# Nanobody substitutions against a NifU family protein

The target is a SUF system NifU family Fe-S cluster assembly protein from an unclassified *Massilia*. The site combines a helical stretch near its C-terminus with a neighbouring β-sheet edge.

Target sequence: MTNAQILYQDEILKYGRQPNNRGVLADANLQLQGDSPICGDHLRLYLRVDAGRVQAVSFSSSACCALCMASASMMTDAIKGLSIAGARALREQFPAMVAGDVDAGERLQTPQLAGLRVFERIRDVPSRTECVSLSWNTLGTLLSTAHIARSNIAELAE

Starting nanobody: QVQLVESGGGSVQAGGSLRLSCAASGNIDSINHMGWFRQGPGKEREGVASISRSSGGTYYTDSVKGRFTISQDNAKNTIYLQMNSLKPEDTAMYFCAGIVITRDSSGNVSIDNYWGRGTQVTVSS

Predicted starting complex, target first:
């Protein structure tokens, strides 16, 4: 596939133009700003976590390219309803797939998760990996911050 | 405007020690925790250690307990990470974080992080 074929797949164009879950989540109980100094993309991730489960999720963006938008849309769709442990597992699987781990991509089997495989070939366009990764890195950091600062945070899953 | 400036990174052999510093400046009154995160090659950014600015309470991820010590000098708005008995697995970019945790009247918690630019730590076998 050419770089253009990789970057402009129908799902990427669809969600890049009209992402799901864009907006501020008024009842979020976890939120974090994510910034990429390399590609200049910026977004803020909002979670509502109750009883160790992601009950609601959204993101807002001041500057986000089409890849960043599509990735954020699909990431937020994929983690909605998951346990914290499930969200962490998916957060590890997606970057492994993007880095070239074929087995990680193959584990994305449900229709909801299989759509993430449109990003599998981004490993062949390394200059755009940061755009695709920003929302996922923001999620990982948010969950890790909640873990290490948990003395001040309501009970969240370990 | 929050600025976090890390220093003290470098290369050492396994078993060695390094001390990282992070100085915070600007509008930092809302920062109630500070901490260290790291991102190794091919890995996600993970929390390493944190300290409460008011209570001095600390937290460490399991893989560094007993080897790393976080401390603070509130007069200088600076935190430190003393890293002893370093292992090749500790190789990562280390980022200072200013952490803002707020609770609303319903008990809902919001977290914001401010980041430094990072300092590289490389541990060779």
């Amino acid at each position: 596939m050419t770089n253009a074929q990789i970057l402009y797949q129908d799902e990427i164009l669809k969600y890049g133009r009209q992402p799901n879950n864009r907006g501020v989540l008024a009842d979020a109980n976890l939120q974090l700003q994510g910034d990429s100094p390399i590609c200049g993309d910026h977004l803020r991730l909002y979670l509502r976590v109750d009883a160790g489960r992601v009950q609601a999720v959204s993101f807002s963006s001041s500057a986000c390219c089409a890849l960043c938008m599509a990735s954020a849309s699909m990431m937020t769709d994929a983690i909605k309803g998951l346990s914290i442990a499930g969200a962490r597992a998916l957060r590890e699987q997606f970057p492994a797939m993007v880095a070239g781990d074929v087995d990680a991509g193959e584990r994305l089997q449900t229709p909801q998760l299989a759509g993430l495989r449109v990003f599998e070939r981004i490993r062949d366009v390394p200059s755009r990996t940061e755009c695709v990764s920003l929302s996922w890195n923001t999620l990982g950091t948010l969950l890790s911050t909640a873990h290490i600062a948990r003395s001040n945070i309501a009970e969240l899953a370990e | 405007q929050v600025q976090l400036v890390e220093s003290g990174g470098g290369s050492v052999q396994a078993g060695g020690s390094l001390r990282l510093s992070c100085a915070a400046s600007g509008n930092i009154d809302s920062i109630n925790h500070m901490g260290w995160f790291r991102q190794g090659p091919g890995k996600e950014r993970e929390g390493v250690a944190s300290i409460s600015r008011s209570s001095g309470g600390t937290y460490y991820t399991d893989s560094v307990k007993g080897r790393f010590t976080i401390s603070q000098d509130n007069a200088k708005n600076t935190i430190y990470l003393q890293m002893n008995s370093l292992k090749p697995e500790d190789t990562a970019m280390y980022f200072c974080a200013g952490i803002v945790i707020t609770r609303d009247s319903s008990g809902n918690v919001s977290i914001d992080n401010y980041w430094g630019r990072g300092t590289q730590v490389t541990v060779s076998s």

All structures and binding outcomes here are computed, not measured. Numbering runs sequentially along each chain, without an antibody scheme. Each variant alters the nanobody's working design, the best so far.

## I101→T + D112→Y

Does I101→T + D112→Y improve affinity over the starting design?

No, predicted affinity is poorer. In the starting CDR3 loop, I101 rests against target N152 and I153, while D112 forms a salt bridge with target R44. The variant has no reliable modelled placement, so neither substitution can be singled out.

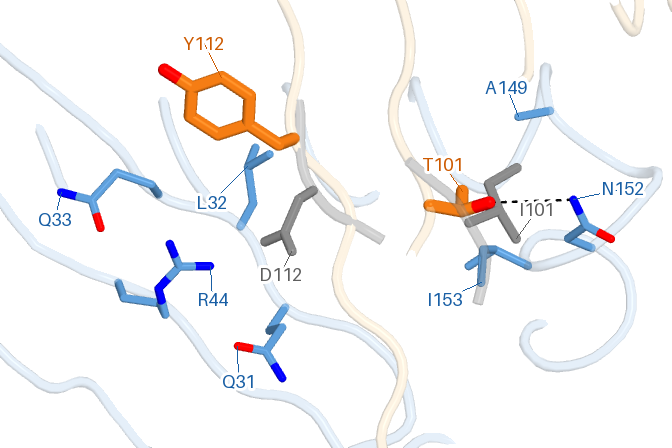
I101→T + D112→Y near target Q33, R44, N152 and I153, with old side chains gray, new ones orange and target residues blue. Throughout, dashed lines are the polar contacts of just the one model drawn; the discussion ignores those that don't recur across predictions.

## I99→M + S110→R

What is the verdict on I99→M + S110→R: tighter, looser or the same?

Looser, by prediction. Originally, CDR3's I99 lies against target T145, and S110 hydrogen-bonds to target Q31. Both replacements are longer and might crowd those spots, but the complex is too uncertain to tell.

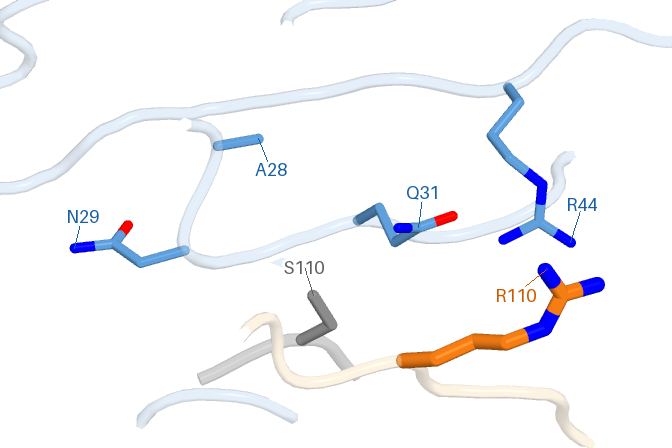
S110→R near target N29, Q31 and R44.

## Y59→L + N113→D

Where does Y59→L + N113→D land relative to the working design?

Far below it in predicted binding. Y59 in CDR2 hydrogen-bonds to target H147 and covers I148, while N113 in CDR3 hydrogen-bonds to target T145 beside L32. Leucine lacks the ring and hydroxyl, and aspartate brings charge near a hydrophobic residue. Either could hurt, though no dependable pose shows how.

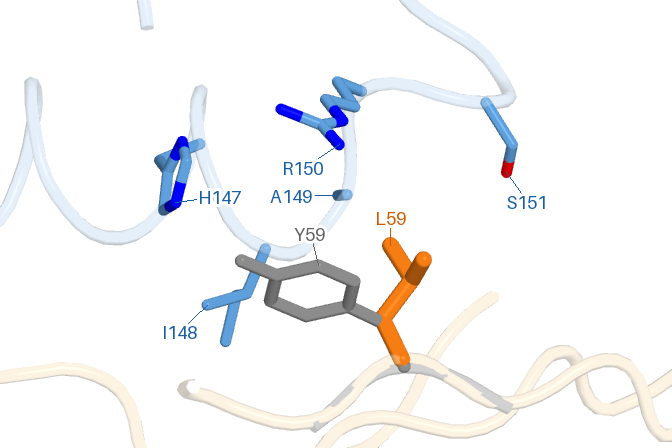
Y59→L overlaid on the earlier design's pose, near target H147, I148 and R150.

## H33→M

How does H33→M change binding?

It boosts predicted binding and joins the working design. At this CDR1 position, histidine hydrogen-bonds to target N152. Methionine gives up that bond but lies against both N152 and A149, suggesting that a flexible nonpolar chain suits this helical surface. Elsewhere, binder I101 gains target L156, while R103 and V109 lose hydrogen bonds to the target backbone.

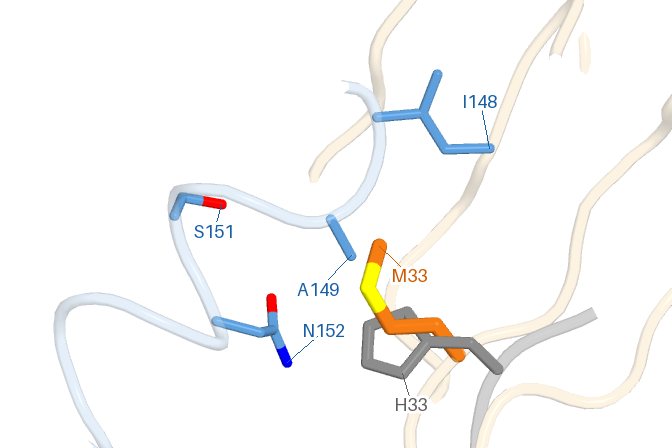
H33→M near target A149 and N152.

## S50→Y + R103→K

Is S50→Y + R103→K worth synthesizing for tighter binding?

No, it is predicted to bind far worse. S50 in CDR2 hydrogen-bonds to the backbone of target I148, and R103 in CDR3 to that of L156. Tyrosine may be too bulky, and lysine may not reproduce arginine's bond, but there is no trustworthy structure to check.

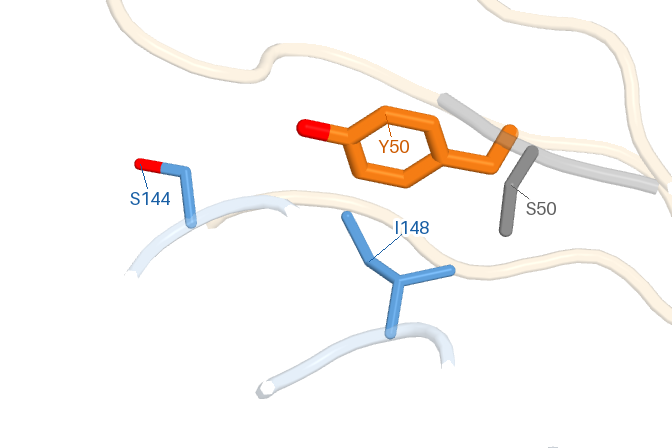
S50→Y near target S144 and I148.

## T102→F

With T102→F, is binding tightened or loosened?

Seemingly neither, as modelled. This CDR3 residue only grazes target L156, whether threonine or phenylalanine, so the ring apparently finds little to cover. Binder N108 picks up a contact with target D27, without evident benefit. T102 stays.

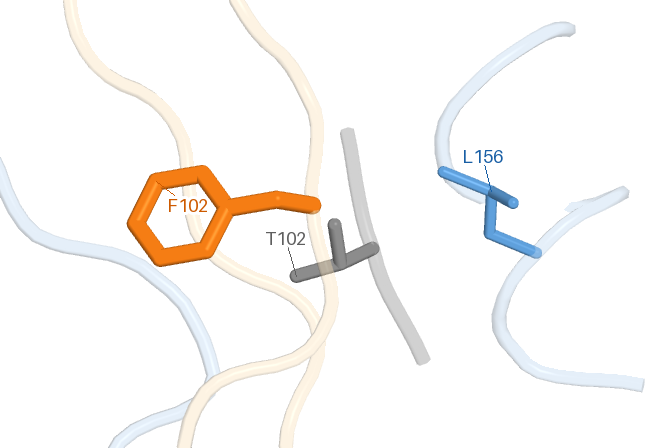
T102→F near target L156.

## V109→I + N113→Y

Does V109→I + N113→Y give better affinity than the working design?

No, predicted affinity is far poorer. V109 in CDR3 lightly brushes the target around N29 and I153, while N113 hydrogen-bonds to target T145. The variant cannot be placed reliably. A second loss involving N113 suggests that asparagine matters, though neither variant isolates it.

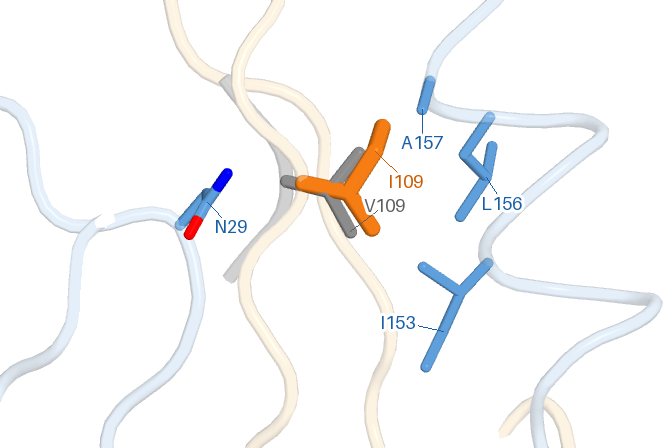
V109→I overlaid on the earlier design's pose, near target N29, I153 and A157.

## I111→M + D112→Y

Tighter, looser or the same: what is the verdict on I111→M + D112→Y?

Much tighter, by prediction, and both substitutions are kept. In CDR3, I111 touches target L30, A146 and I153. M111 instead nestles among L32, L142, T145 and A146, between strand and helix, and pairs its backbone with target Q31.

Y112 trades the salt bridge to target R44 for contact with Q33 and a hydrogen bond to D35. Binder V109 also gains a backbone bond to target N29. Together, the substitutions appear to seat the loop more snugly along the strand.

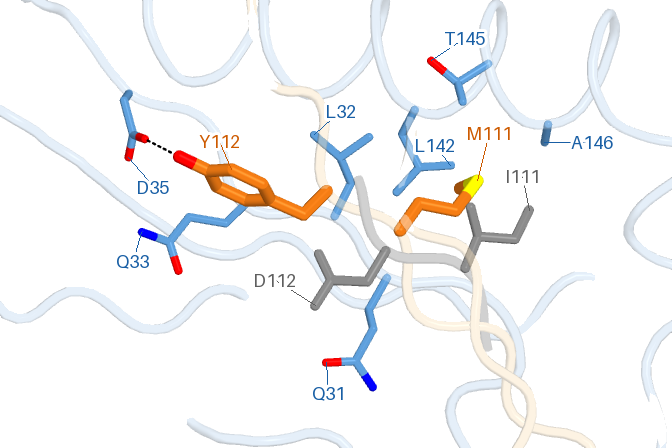
I111→M + D112→Y near target Q31, L32, Q33, D35 and L142.

## R103→S + N113→I

Where does R103→S + N113→I stand against the working design?

Far below it in computed binding. R103 now hydrogen-bonds to the backbone of target I153 and leans on L156, and N113 still bonds to target T145. Serine probably cannot reach as far, and isoleucine's side chain cannot hydrogen-bond. Without a credible pose, both explanations remain tentative.

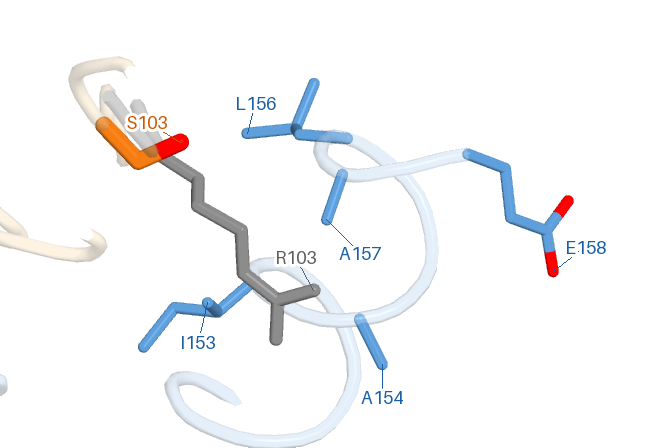
R103→S near target I153 and L156.

## R103→Q + Y112→F

What does R103→Q + Y112→F do to binding?

It sharply erodes predicted binding. Q103 keeps contact with target L156 but loses the bond to I153's backbone. F112, lacking a hydroxyl, leaves target D35 and Q33 and merely skims R44. The lost hydrogen bonds plausibly matter, although their shares cannot be separated.

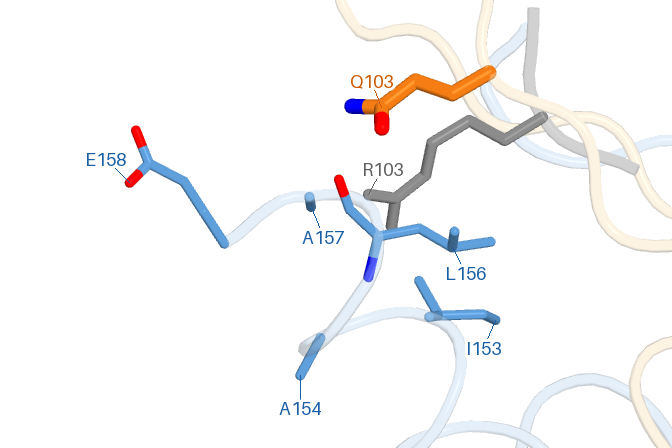
R103→Q near target I153, L156 and A157.

## M33→I + M111→I

If tighter binding is the goal, is M33→I + M111→I worth making?

No, it is expected to bind far worse. I33 retains target A149 and N152. I111, however, returns to target L30, A146 and I153, giving up L32, L142 and T145, and the loop loses backbone bonds to N29 and Q31. The contacts implicate position 111, where branched isoleucine may lack methionine's reach.

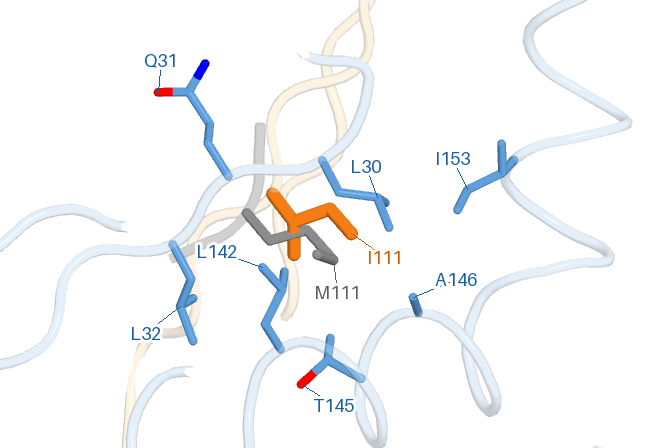
M111→I near target L30, L32, L142 and I153.

## M33→L + N108→M

Does M33→L + N108→M tighten or loosen binding?

Neither, by the look of the prediction, so the working design stands. Like methionine, L33 touches target A149 and N152. In CDR3, M108 keeps asparagine's contacts with target A28 and N29 and adds Q31, to which binder S110 now hydrogen-bonds. The substitutions may each be neutral, or may offset one another.

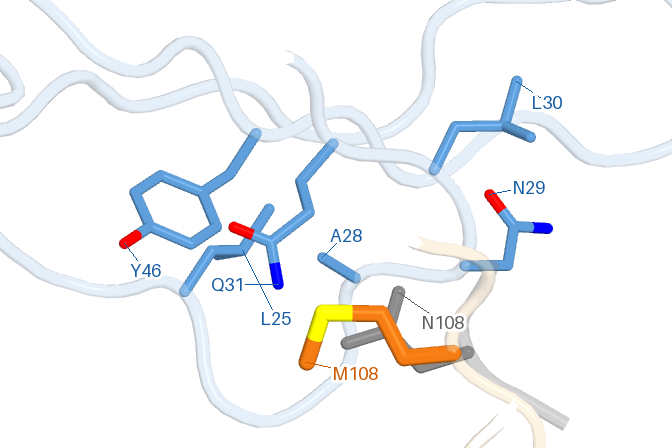
N108→M near target A28, N29 and Q31.

## N108→M + S110→H

Does N108→M + S110→H raise affinity above the working design's?

Yes, predicted affinity is better, and both are carried forward. M108 extends beyond target A28 and N29 to Q31 and Y46, whose aromatic ring is a natural partner for methionine. H110 hydrogen-bonds to target Q31, which serine simply touches, and M111 adds target L30. Fuller coverage of the sheet may explain the pair's gain.

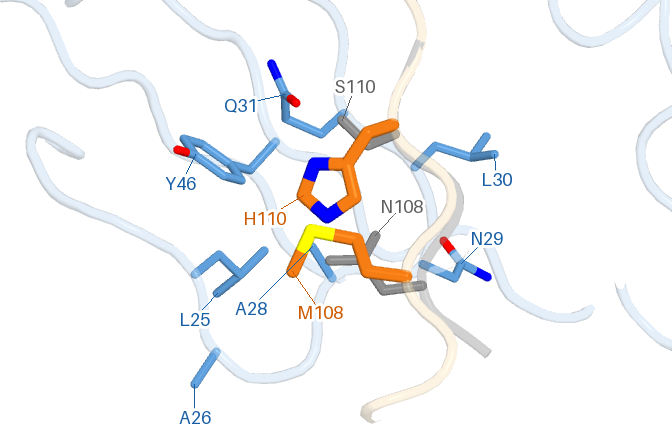
N108→M + S110→H near target A28, N29, Q31 and Y46.

## H110→D + M111→I

What is the call on H110→D + M111→I: tighter, looser or unchanged?

Much looser, as computed. D110 gains a salt bridge with target R44 but loses the hydrogen bond to Q31. I111 loses target L30, L142 and the backbone bond to Q33. Binder M108 and Y112 also slip off target Y46 and Q33, respectively. The new charge pair apparently cannot compensate for a less well seated loop.

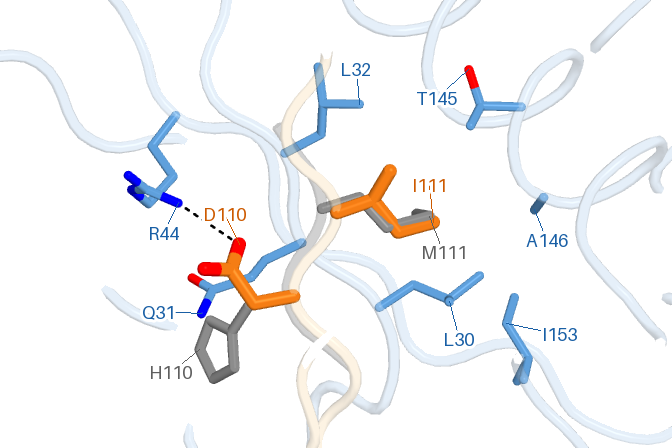
H110→D + M111→I near target Q31, L32, R44 and I153.

## Y59→G + Y112→P

Where does Y59→G + Y112→P sit relative to the working design?

Far below it in predicted binding. Y59 spans target H147, I148 and R150, whereas glycine scarcely reaches I148. P112 abandons target Q33 and D35 for a faint touch on L32. Neighbouring M111 loses its backbone bond to target Q31, perhaps because proline constrains the loop.

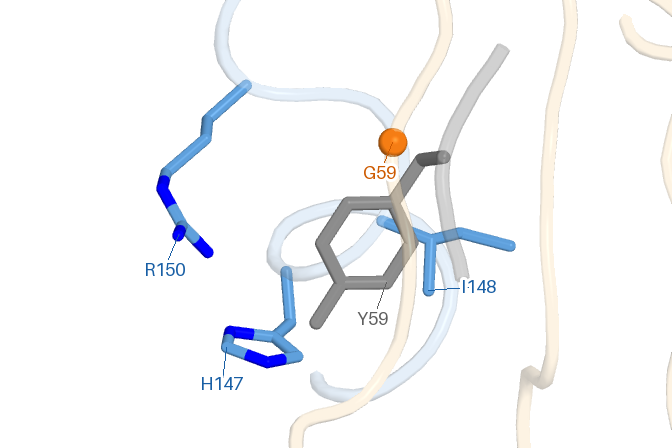
Y59→G near target H147, I148 and R150.

## H33→M + N108→M + S110→H + I111→M + D112→Y

The best design overall carries these substitutions. It is predicted to bind far better than the start, with a confidently modelled interface.

Final nanobody: QVQLVESGGGSVQAGGSLRLSCAASGNIDSINMMGWFRQGPGKEREGVASISRSSGGTYYTDSVKGRFTISQDNAKNTIYLQMNSLKPEDTAMYFCAGIVITRDSSGMVHMYNYWGRGTQVTVSS

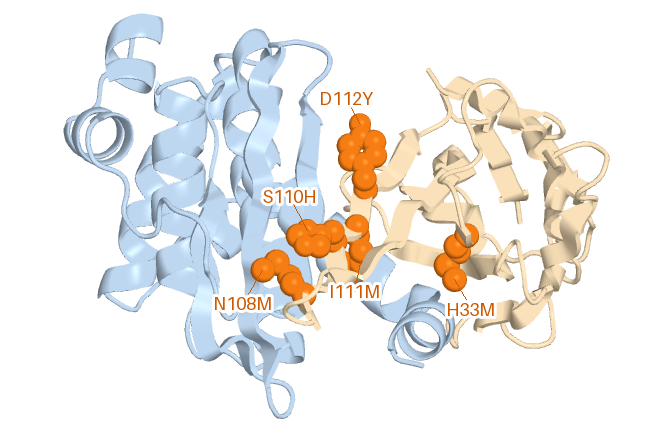
The whole final complex, with the target pale blue, the binder pale orange and side chains that differ from the start as orange spheres.

What does this target want from a binder?

Along the sheet, the predictions favor backbone pairing through binder positions 109 and 111, with methionine at 111 reaching toward target L142. They also favor tyrosine at 112, bonding to target D35, and the combination of M108 and H110 around target Q31.

Along the helical stretch, they favor a nonpolar side chain such as methionine at binder position 33, small polar S50, aromatic Y59, and the hydrogen-bonding R103 and N113.

They argue against returning 111 to isoleucine, stripping the tyrosines or replacing those polar contacts, and a salt bridge to target R44 appears dispensable. Most of this evidence comes from paired substitutions, so individual contributions remain inferences.